Student: The target is the sulfur carrier protein ThiS from Shewanella: MIQITINQQLENINTNVVLTELLDNKGISHNSVALVVNQRIIPRSQWHEYVCQPNDNIEFFSAVAGG

The starting design is an antibody Fv: VH: QVQLVQSGAEVKKPGSSVKVSCKASGGTLNRNSVGWVRQAPGQGLEWVGSVIVTLDKINYARKFQGRVTITADKSSNIAYMELTSLRFEDTAVYYCARGQLFSIGADGDDLYFHMDVWGQGTTVTVSS VL: QSALTQPPSASGSPGQSVTISCTGTYNDVENYNPDSWYQQHAGKVPKLMIFEVNKRLSGVPDRFSGSKSGNTASLTVSGLQAEDEADYYCSSLGSLNTGYVFGGGTKLTVL

Co-folded model of the target and the binder:
């Protein structure tokens, strides 16, 4: 278990969880959000390779479907 | 509902500096952008710069780079714009405006905003 | 010069429709792709009217509509009323990686 912050709330998650798995575990559609990790936006194409680290600060922002 | 209240009018001499404050109430500036827009007498709107508060990410219009500094204090819910080396043509009303952040596009590699809440404006007059 | 080009003026009589155009530059579509419309009455602060091309902010009458074709956005004011007399500015979206741009503005006169 490691501790991270998601939208300013502390959470304990398993080690070696990538961002795609984090969203899947929360039931969040990958197209519905953008992810900012430690004040940097992480492109959706990189989520499958970003492993959550202890004390990561993750923020979700709404994604708007193109017109 | 968020409201933005700006500091009062300023009269400055050429070559001096001005620092305008923008305080939010009824909501936080965190997870929002704050933009600064000026309007000289009889002229249109001109973007000066913006800060994305939670990211401490700042963009300046090219015209103002080197003379403007934009900051935000998350704890006090106040954003600031400082303009240095003032000239007569800097005489204008300076607005702050906030925007909520959102993403567009398949890769989600940028965050976007528009300016949905505006402050009342701060008149800055540069005269000798 | 502004990277978003608007006509400097437009006019119409009460009850008519008026369309104001806003065209972005070819070379910087992401930064200069028109998205939003702001209204400013004389002596007042600007007010967001239309965002995301065609969405009205809450409280904006439905006689204001936005559209876009290519790099040109349009604001249409139907059923023109005296209180619609104002300056109208288009803008791009501001973003994390880019700046923000306003058009030069269009003074709408109600005849």
């Amino acid at each position: 278990m490691i501790q991270i912050t998601i939208n300013q709330q502390l959470e304990n998650i398993n080690t070696n969880v990538v961002l795609t798995e984090l969203l899947d575990n929360k039931g969040i559609s990958h197209n519905s959000v953008a992810l900012v990790v430690n004040q940097r936006i992480i492109p959706r194409s990189q989520w499958h390779e970003y492993v959550c680290q202890p004390n990561d600060n993750i923020e979700f922002f709404s994604a708007v479907a193109g017109g | 509902q968020v409201q933005l209240v700006q500091s009062g009018a300023e009269v400055k001499k050429p070559g001096s500096s001005v620092k305008v404050s923008c305080k939010a109430s009824g909501g936080t500036l965190n997870r929002n952008s704050v933009g600064w827009v000026r309007q000289a007498p009889g002229q249109g709107l001109e973007w000066v710069g913006s800060v994305i508060v939670t990211l401490d990410k700042i963009n300046y219009a090219r015209k103002f780079q080197g003379r403007v500094t934009i900051t935000a204090d998350k704890s006090s819910n106040i954003a600031y714009m400082e303009l240095t080396s003032l000239r007569f043509e800097d005489t204008a009303v300076y607005y702050c405006a906030r925007g909520q952040l959102f993403s567009i596009g398949a890769d989600g590699d940028d965050l976007y905003f528009h300016m949905d809440v505006w402050g009342q404006g701060t008149t800055v007059t540069v005269s000798s | 010069q502004s990277a978003l080009t608007q006509p400097p003026s437009a006019s119409g009589s009460p009850g008519q429709s008026v369309t104001i155009s806003c065209t972005g530059t070819y070379n910087d579509v992401e930064n200069y792709n028109p998205d939003s419309w702001y209204q400013q009455h004389a002596g007042k602060v600007p007010k967001l009217m239309i965002f995301e091309v065609n969405k009205r902010l809450s409280g904006v009458p439905d006689r204001f509509s936005g559209s876009k074709s290519g790099n040109t956005a349009s604001l249409t004011v139907s059923g023109l009323q005296a209180e619609d007399e104002a300056d109208y500015y288009c803008s791009s979206l501001g973003s994390l990686n880019t700046g923000y741009v306003f058009g030069g503005g269009t003074k709408l006169t109600v005849l």

How does it sit?

Tutor: Structures and outcomes alike are computed predictions about the interface, not measurements. Numbering runs sequentially along each chain. Heavy CDR-H3 spans target Ile41 to Ser45 and Phe61 to Val64. All three heavy loops meet at target Phe61, and heavy Arg31 forms a salt bridge with target Glu59.

Student: The first trial swaps heavy Ser103 to Ala, Ile104 to Thr, Gly105 to Asp and Ala106 to Val. This stretch's backbone hydrogen-bonds to target Ser62, Val64 and Arg44. Does binding match, exceed or fall short of the start?

Tutor: It falls far short in the prediction, with no reliable pose. The loop may lose its shape, but no single swap can be blamed.

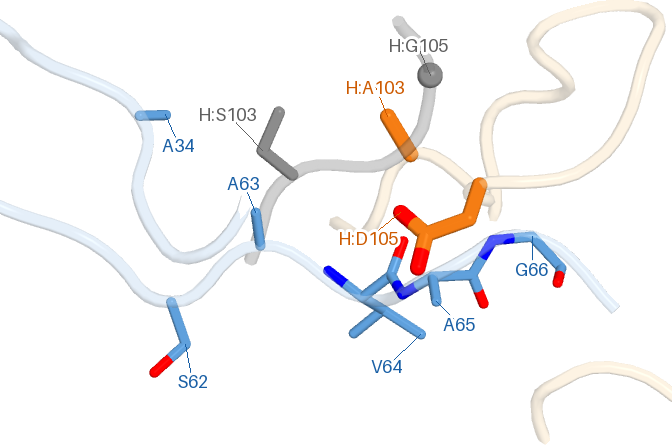
Heavy Ser103 to Ala and Gly105 to Asp, overlaid on the earlier pose near target Ser62 to Gly66, with old side chains gray, new ones orange and target residues blue. Here and below, any dashes link polar atoms that lie close in one sampled model; some don't hold up in repeat predictions, and the text doesn't count them.

Student: Heavy Leu55 rests on target Val36 and Gln39, heavy Ala106 bonds to target Arg44, and heavy Asp110 and light Glu52 graze target Ile41 and Val64. What comes of swapping them to Ala, Tyr, Tyr and Val, respectively?

Tutor: A large predicted reduction. The placement is uncertain, though shortening the leucine plausibly costs hydrophobic packing.

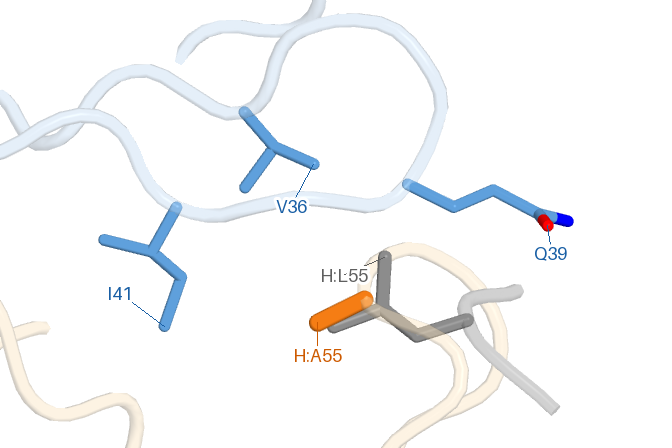
Heavy Leu55 to Ala beside target Val36, Gln39 and Ile41.

Student: Would heavy Phe102 to Glu, Ser103 to Gly, Ala106 to Ile and Gly108 to Lys loosen the hold? The originals meet target Ser62 to Val64 and the region around Arg44.

Tutor: Yes, the modelled hold loosens greatly, leaving no dependable pose. Charge beside target Val64 is one possible cause.

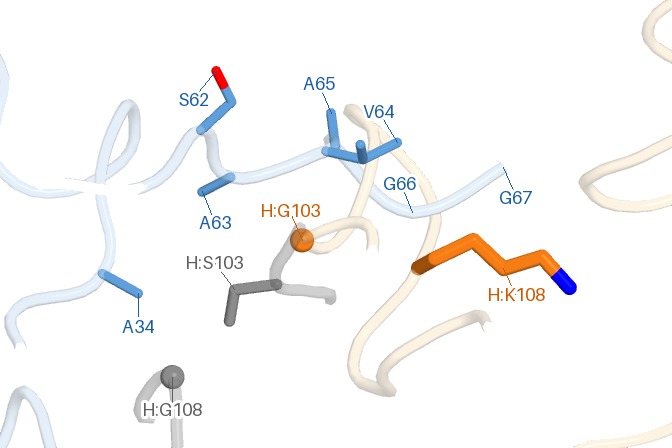
Heavy Ser103 to Gly and Gly108 to Lys, overlaid on the earlier pose near target Ala34 and Ser62 to Gly67.

Student: Heavy Ser103 pairs with the target backbone, and heavy Gly108 skims target Ala34 and Ile41 to Arg44. Do Ser103 to Thr and Gly108 to Ala retain binding?

Tutor: Predicted binding falls short, without a clear pose. Even small additions may crowd this area.

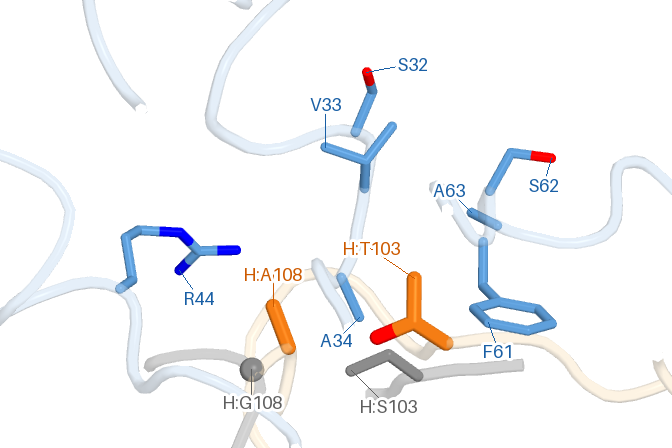
Heavy Ser103 to Thr and Gly108 to Ala near target Ala34, Arg44 and Ser62.

Student: Light Glu52 brushes target Val64, and light Leu96 rests on target Ile41. What follows from Glu52 to Ala with Leu96 to Phe?

Tutor: A large drop in computed binding. The ring may fit poorly, but there is no trustworthy pose to check.

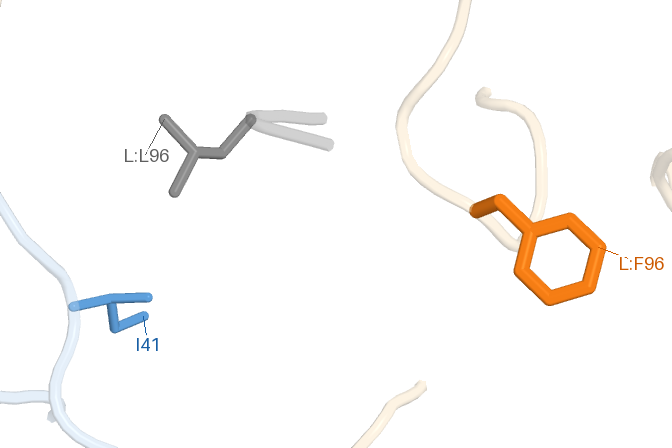
Light Leu96 to Phe, overlaid on the earlier pose beside target Ile41.

Student: Heavy Thr54 hydrogen-bonds to target Gln39 and Glu59 and touches Phe61. Would Thr54 to Pro weaken the grip?

Tutor: No, the predicted grip tightens, making this the reference, the design that later swaps build on. Proline keeps target Phe61 but loses those bonds, and light Leu96 eases off target Ile41. A stiffer loop may outweigh the losses.

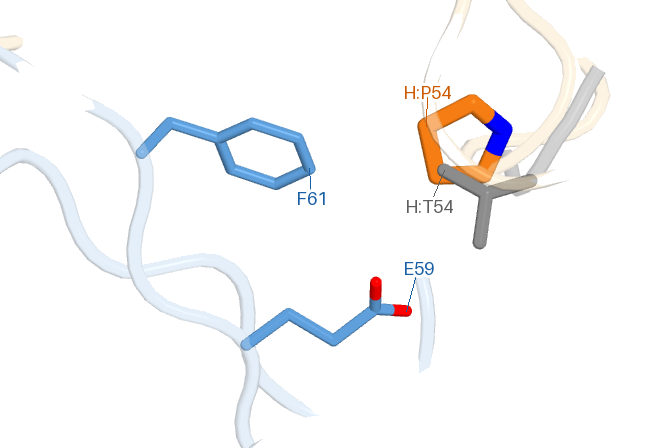
Heavy Thr54 to Pro beside target Glu59 and Phe61.

Student: Back at the residues facing target Ser62 and Arg44, do heavy Ser103 to Asn and Gly108 to Lys match the reference?

Tutor: They fall far below it in the prediction, with no settled pose. Again, space seems limited.

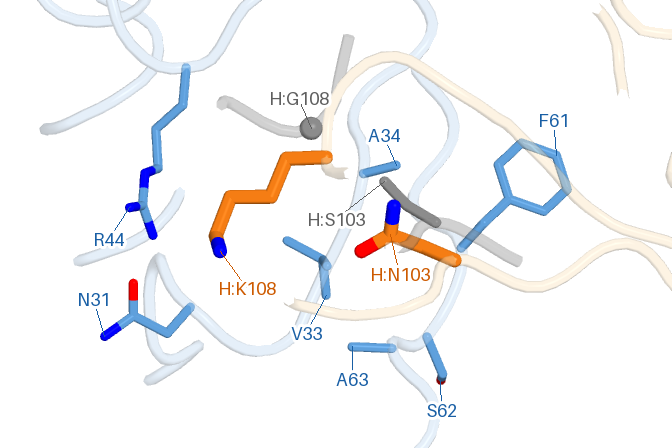
Heavy Ser103 to Asn and Gly108 to Lys near target Ala34, Arg44 and Ser62.

Student: Heavy Leu101 lies against target Phe61, and heavy Phe102 against target Val64. What is the outcome of Leu101 to Phe with Phe102 to Tyr?

Tutor: A large predicted reduction. Heavy Phe101 keeps its partner, but the pose shifts and heavy Tyr102 meets target Ser32, Ser62 and Ala63. Heavy Ser103 loses its backbone pairing, perhaps displaced by the added bulk.

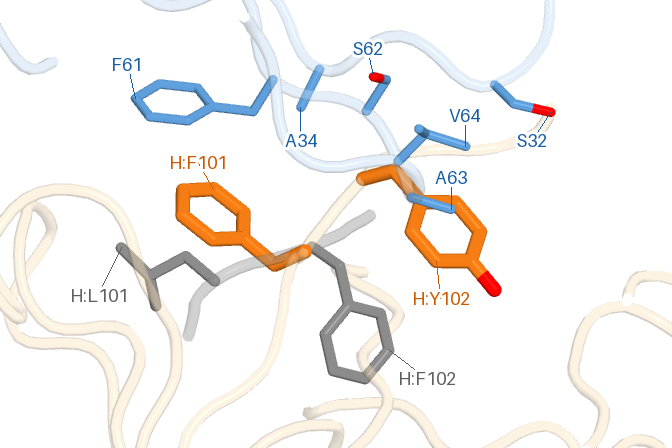
Heavy Leu101 to Phe and Phe102 to Tyr near target Ser32 and Phe61 to Val64.

Student: Would heavy Asp56 to Glu, Leu101 to Ile, Phe102 to Met and Gly105 to Ile loosen things? In order, the originals graze target Gln39, touch Phe61 and Val64, and bond to Arg44.

Tutor: Yes, the computed hold loosens sharply. Heavy Glu56 bonds to target Gln39 and heavy Ile105 to target Val64, but heavy Met102 makes little contact, and heavy Ala106 and Asp107 lose contacts with target Arg44 and Pro43. The new bonds apparently cannot compensate.

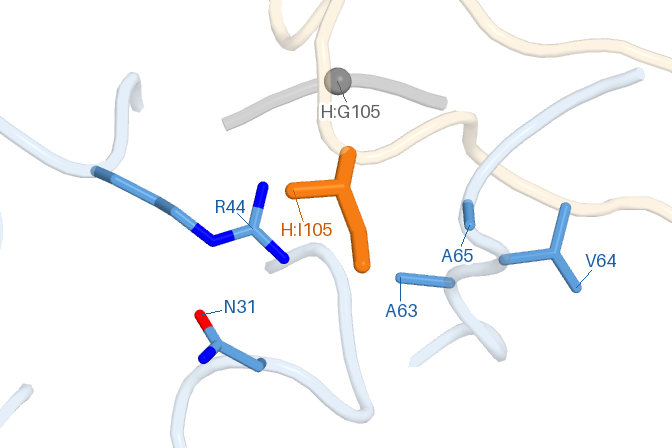
Heavy Gly105 to Ile near target Arg44, Ala63 and Val64.

Student: Neither heavy Asn30 nor light Leu93 consistently touches the target. How do Asn30 to Ser and Leu93 to His compare with the reference?

Tutor: They exceed its predicted binding, and both carry forward. Heavy Ser30 hydrogen-bonds to target Gln8, while light His93 makes no lasting contact. Heavy CDR-H3 gains packing against target Val33, Ala34 and Arg44 but gives up bonds to Val64 and Arg44. The serine may help, though its effect is not isolated.

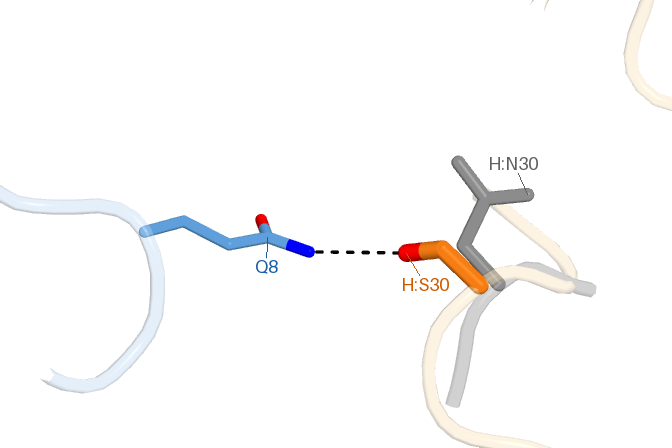
Heavy Asn30 to Ser beside target Gln8.

Student: Heavy Phe102 covers target Val64, and heavy Asp109 leans on target Pro43. What do Phe102 to Met and Asp109 to Glu bring?

Tutor: A reduction in modelled binding, despite some contacts gained elsewhere. Methionine still reaches target Val64, but glutamate leaves target Pro43, possibly because it is too long.

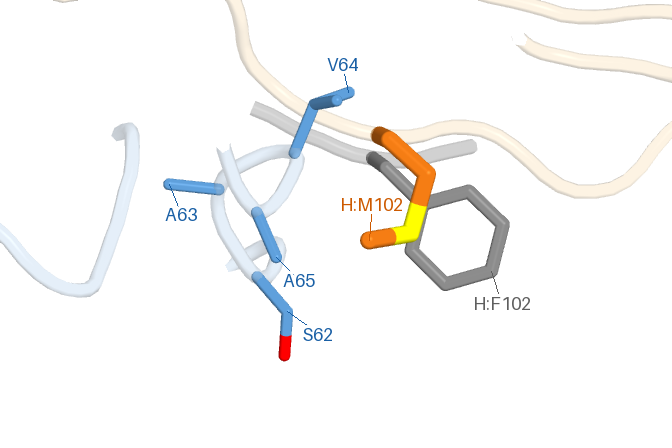
Heavy Phe102 to Met near target Ser62 to Ala65.

Student: Would light Val29 to Ile, Lys55 to Val, Leu57 to Pro and Leu96 to Ile loosen the hold? Only Leu96 has even a faint contact, with target Ile41.

Tutor: No, the predicted hold tightens, and all four join the reference. Light Ile96 settles against target Ile41, and light Val55 grazes target Ala65. Better hydrophobic fit is plausible, but the credit belongs to the group.

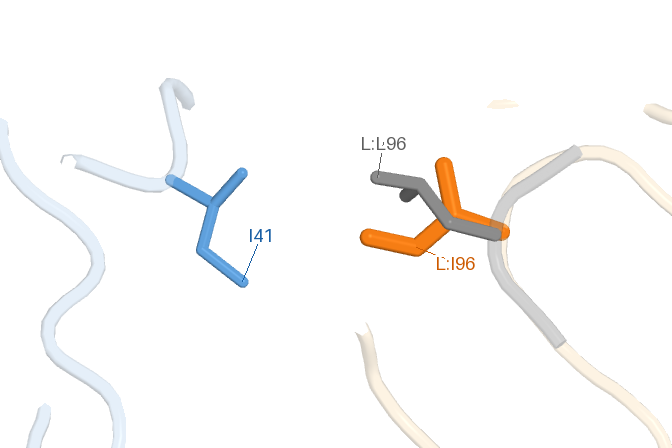
Light Leu96 to Ile beside target Ile41.

Student: Besides its salt bridge, heavy Arg31 now bonds to target Asn7 and the Phe60 backbone. Does Arg31 to Tyr retain binding?

Tutor: Computed binding falls short. Tyrosine lies against target Glu59 and Phe61 and bonds to Gln8, which probably cannot replace the charge pairing.

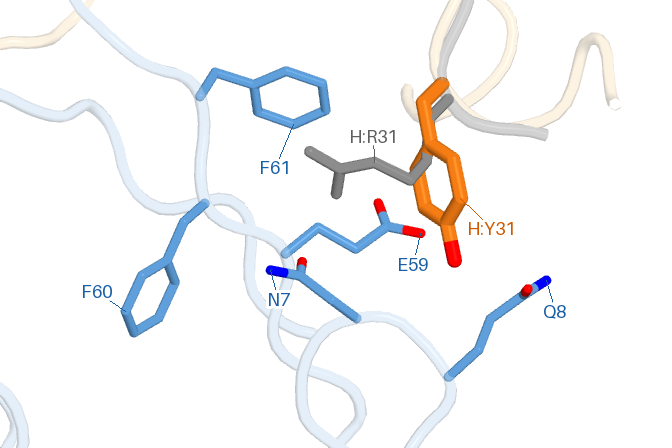
Heavy Arg31 to Tyr near target Asn7, Gln8, Glu59 and Phe61.

Student: Heavy Asp110 only brushes target Ile41. What results from Asp110 to Val?

Tutor: A large predicted reduction, which its unchanged contact does not explain. Heavy Ser103 and Asp107 lose some packing, so the aspartate may support the loop's shape.

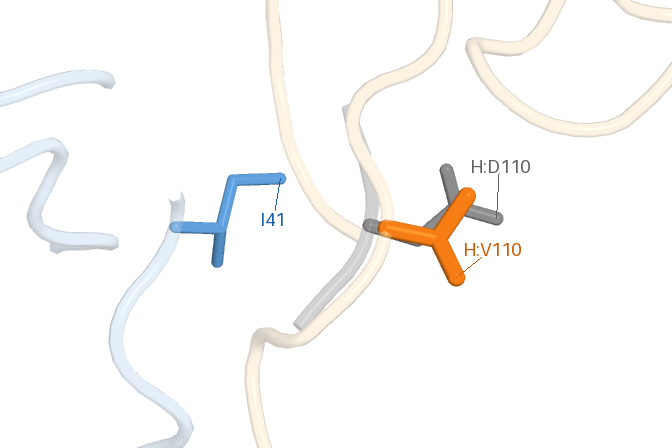
Heavy Asp110 to Val beside target Ile41.

Student: Heavy Asp107 sits against target Pro43 to Ser45, hydrogen-bonding to Arg44 and Ser45. Would Asp107 to Trp weaken the grip?

Tutor: Yes, the modelled grip weakens. Of those contacts, only the backbone pairing with target Arg44 survives. Aspartate likely caps the start of this target helix, accepting hydrogen bonds as tryptophan's ring cannot.

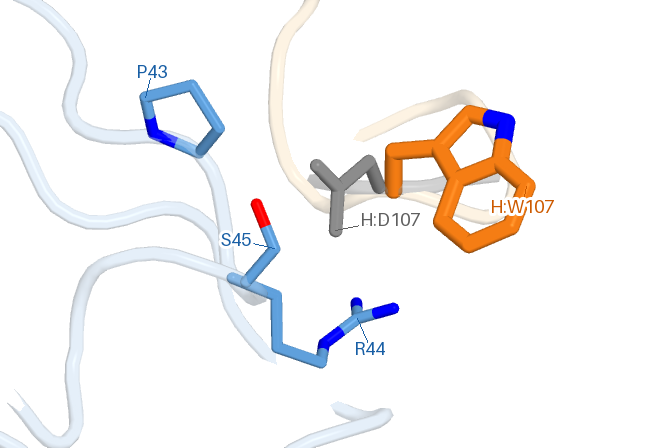
Heavy Asp107 to Trp beside target Pro43, Arg44 and Ser45.

Student: Heavy Pro54 and Leu101 both touch target Phe61. Do Pro54 to Asn and Leu101 to Ile match, beat or trail the reference?

Tutor: They trail far behind in the prediction. Heavy Asn54 bonds to target Gln39 and Glu59, as threonine does in the starting design. Heavy Ile101 keeps target Phe61, but heavy Asn54 and Leu111 lose it, suggesting that packing matters more here than those bonds.

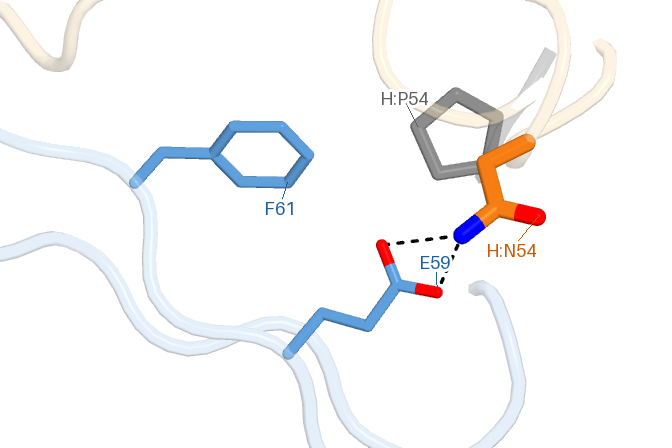
Heavy Pro54 to Asn beside target Glu59 and Phe61.

Student: What is the outcome of heavy Leu101 to Trp alone, at that same contact with target Phe61?

Tutor: A large predicted reduction, with no credible pose. Every trial replacing this leucine fares poorly, suggesting a need for its particular shape, though only this one isolates the position.

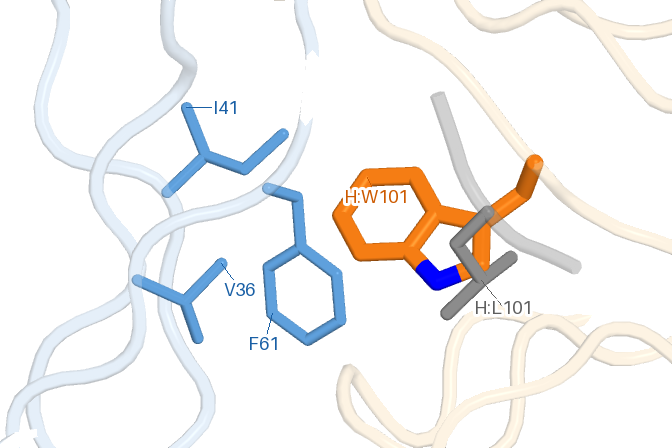
Heavy Leu101 to Trp near target Val36, Ile41 and Phe61.

Student: Which design comes out best?

Tutor: The one with heavy Asn30 to Ser and Thr54 to Pro, plus light Val29 to Ile, Lys55 to Val, Leu57 to Pro, Leu93 to His and Leu96 to Ile. Its interface is confidently modelled, and its predicted binding is far better than the start's: VH: QVQLVQSGAEVKKPGSSVKVSCKASGGTLSRNSVGWVRQAPGQGLEWVGSVIVPLDKINYARKFQGRVTITADKSSNIAYMELTSLRFEDTAVYYCARGQLFSIGADGDDLYFHMDVWGQGTTVTVSS VL: QSALTQPPSASGSPGQSVTISCTGTYNDIENYNPDSWYQQHAGKVPKLMIFEVNVRPSGVPDRFSGSKSGNTASLTVSGLQAEDEADYYCSSHGSINTGYVFGGGTKLTVL

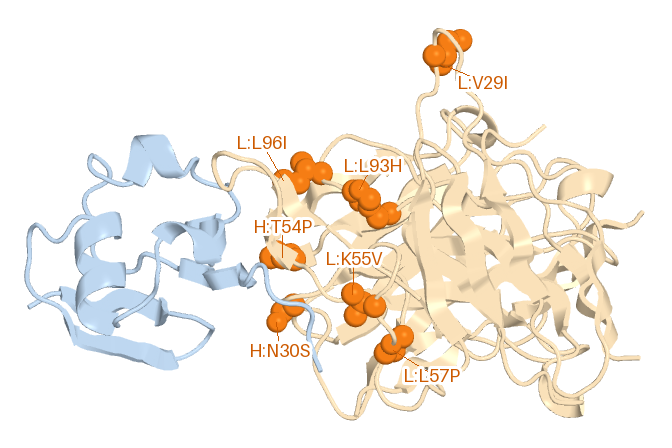
The final complex, with the target pale blue, the binder pale orange and side chains that differ from the start as orange spheres.

Student: What does this target want from a binder?

Tutor: The predictions favor nonaromatic, hydrophobic packing around target Phe61 and Ile41, from heavy Pro54, Leu101 and Leu111 and probably light Ile96. They favor a positive charge at heavy 31 for target Glu59, aspartate at heavy 107 for the helix start, and apparently phenylalanine at heavy 102 for target Val64.

They argue against aromatic replacements at heavy 31, 101 and 107, and against treating heavy Asp110 as dispensable because it touches so little. On the weaker evidence of combined swaps, they also discourage enlarging heavy Ser103 and Gly108.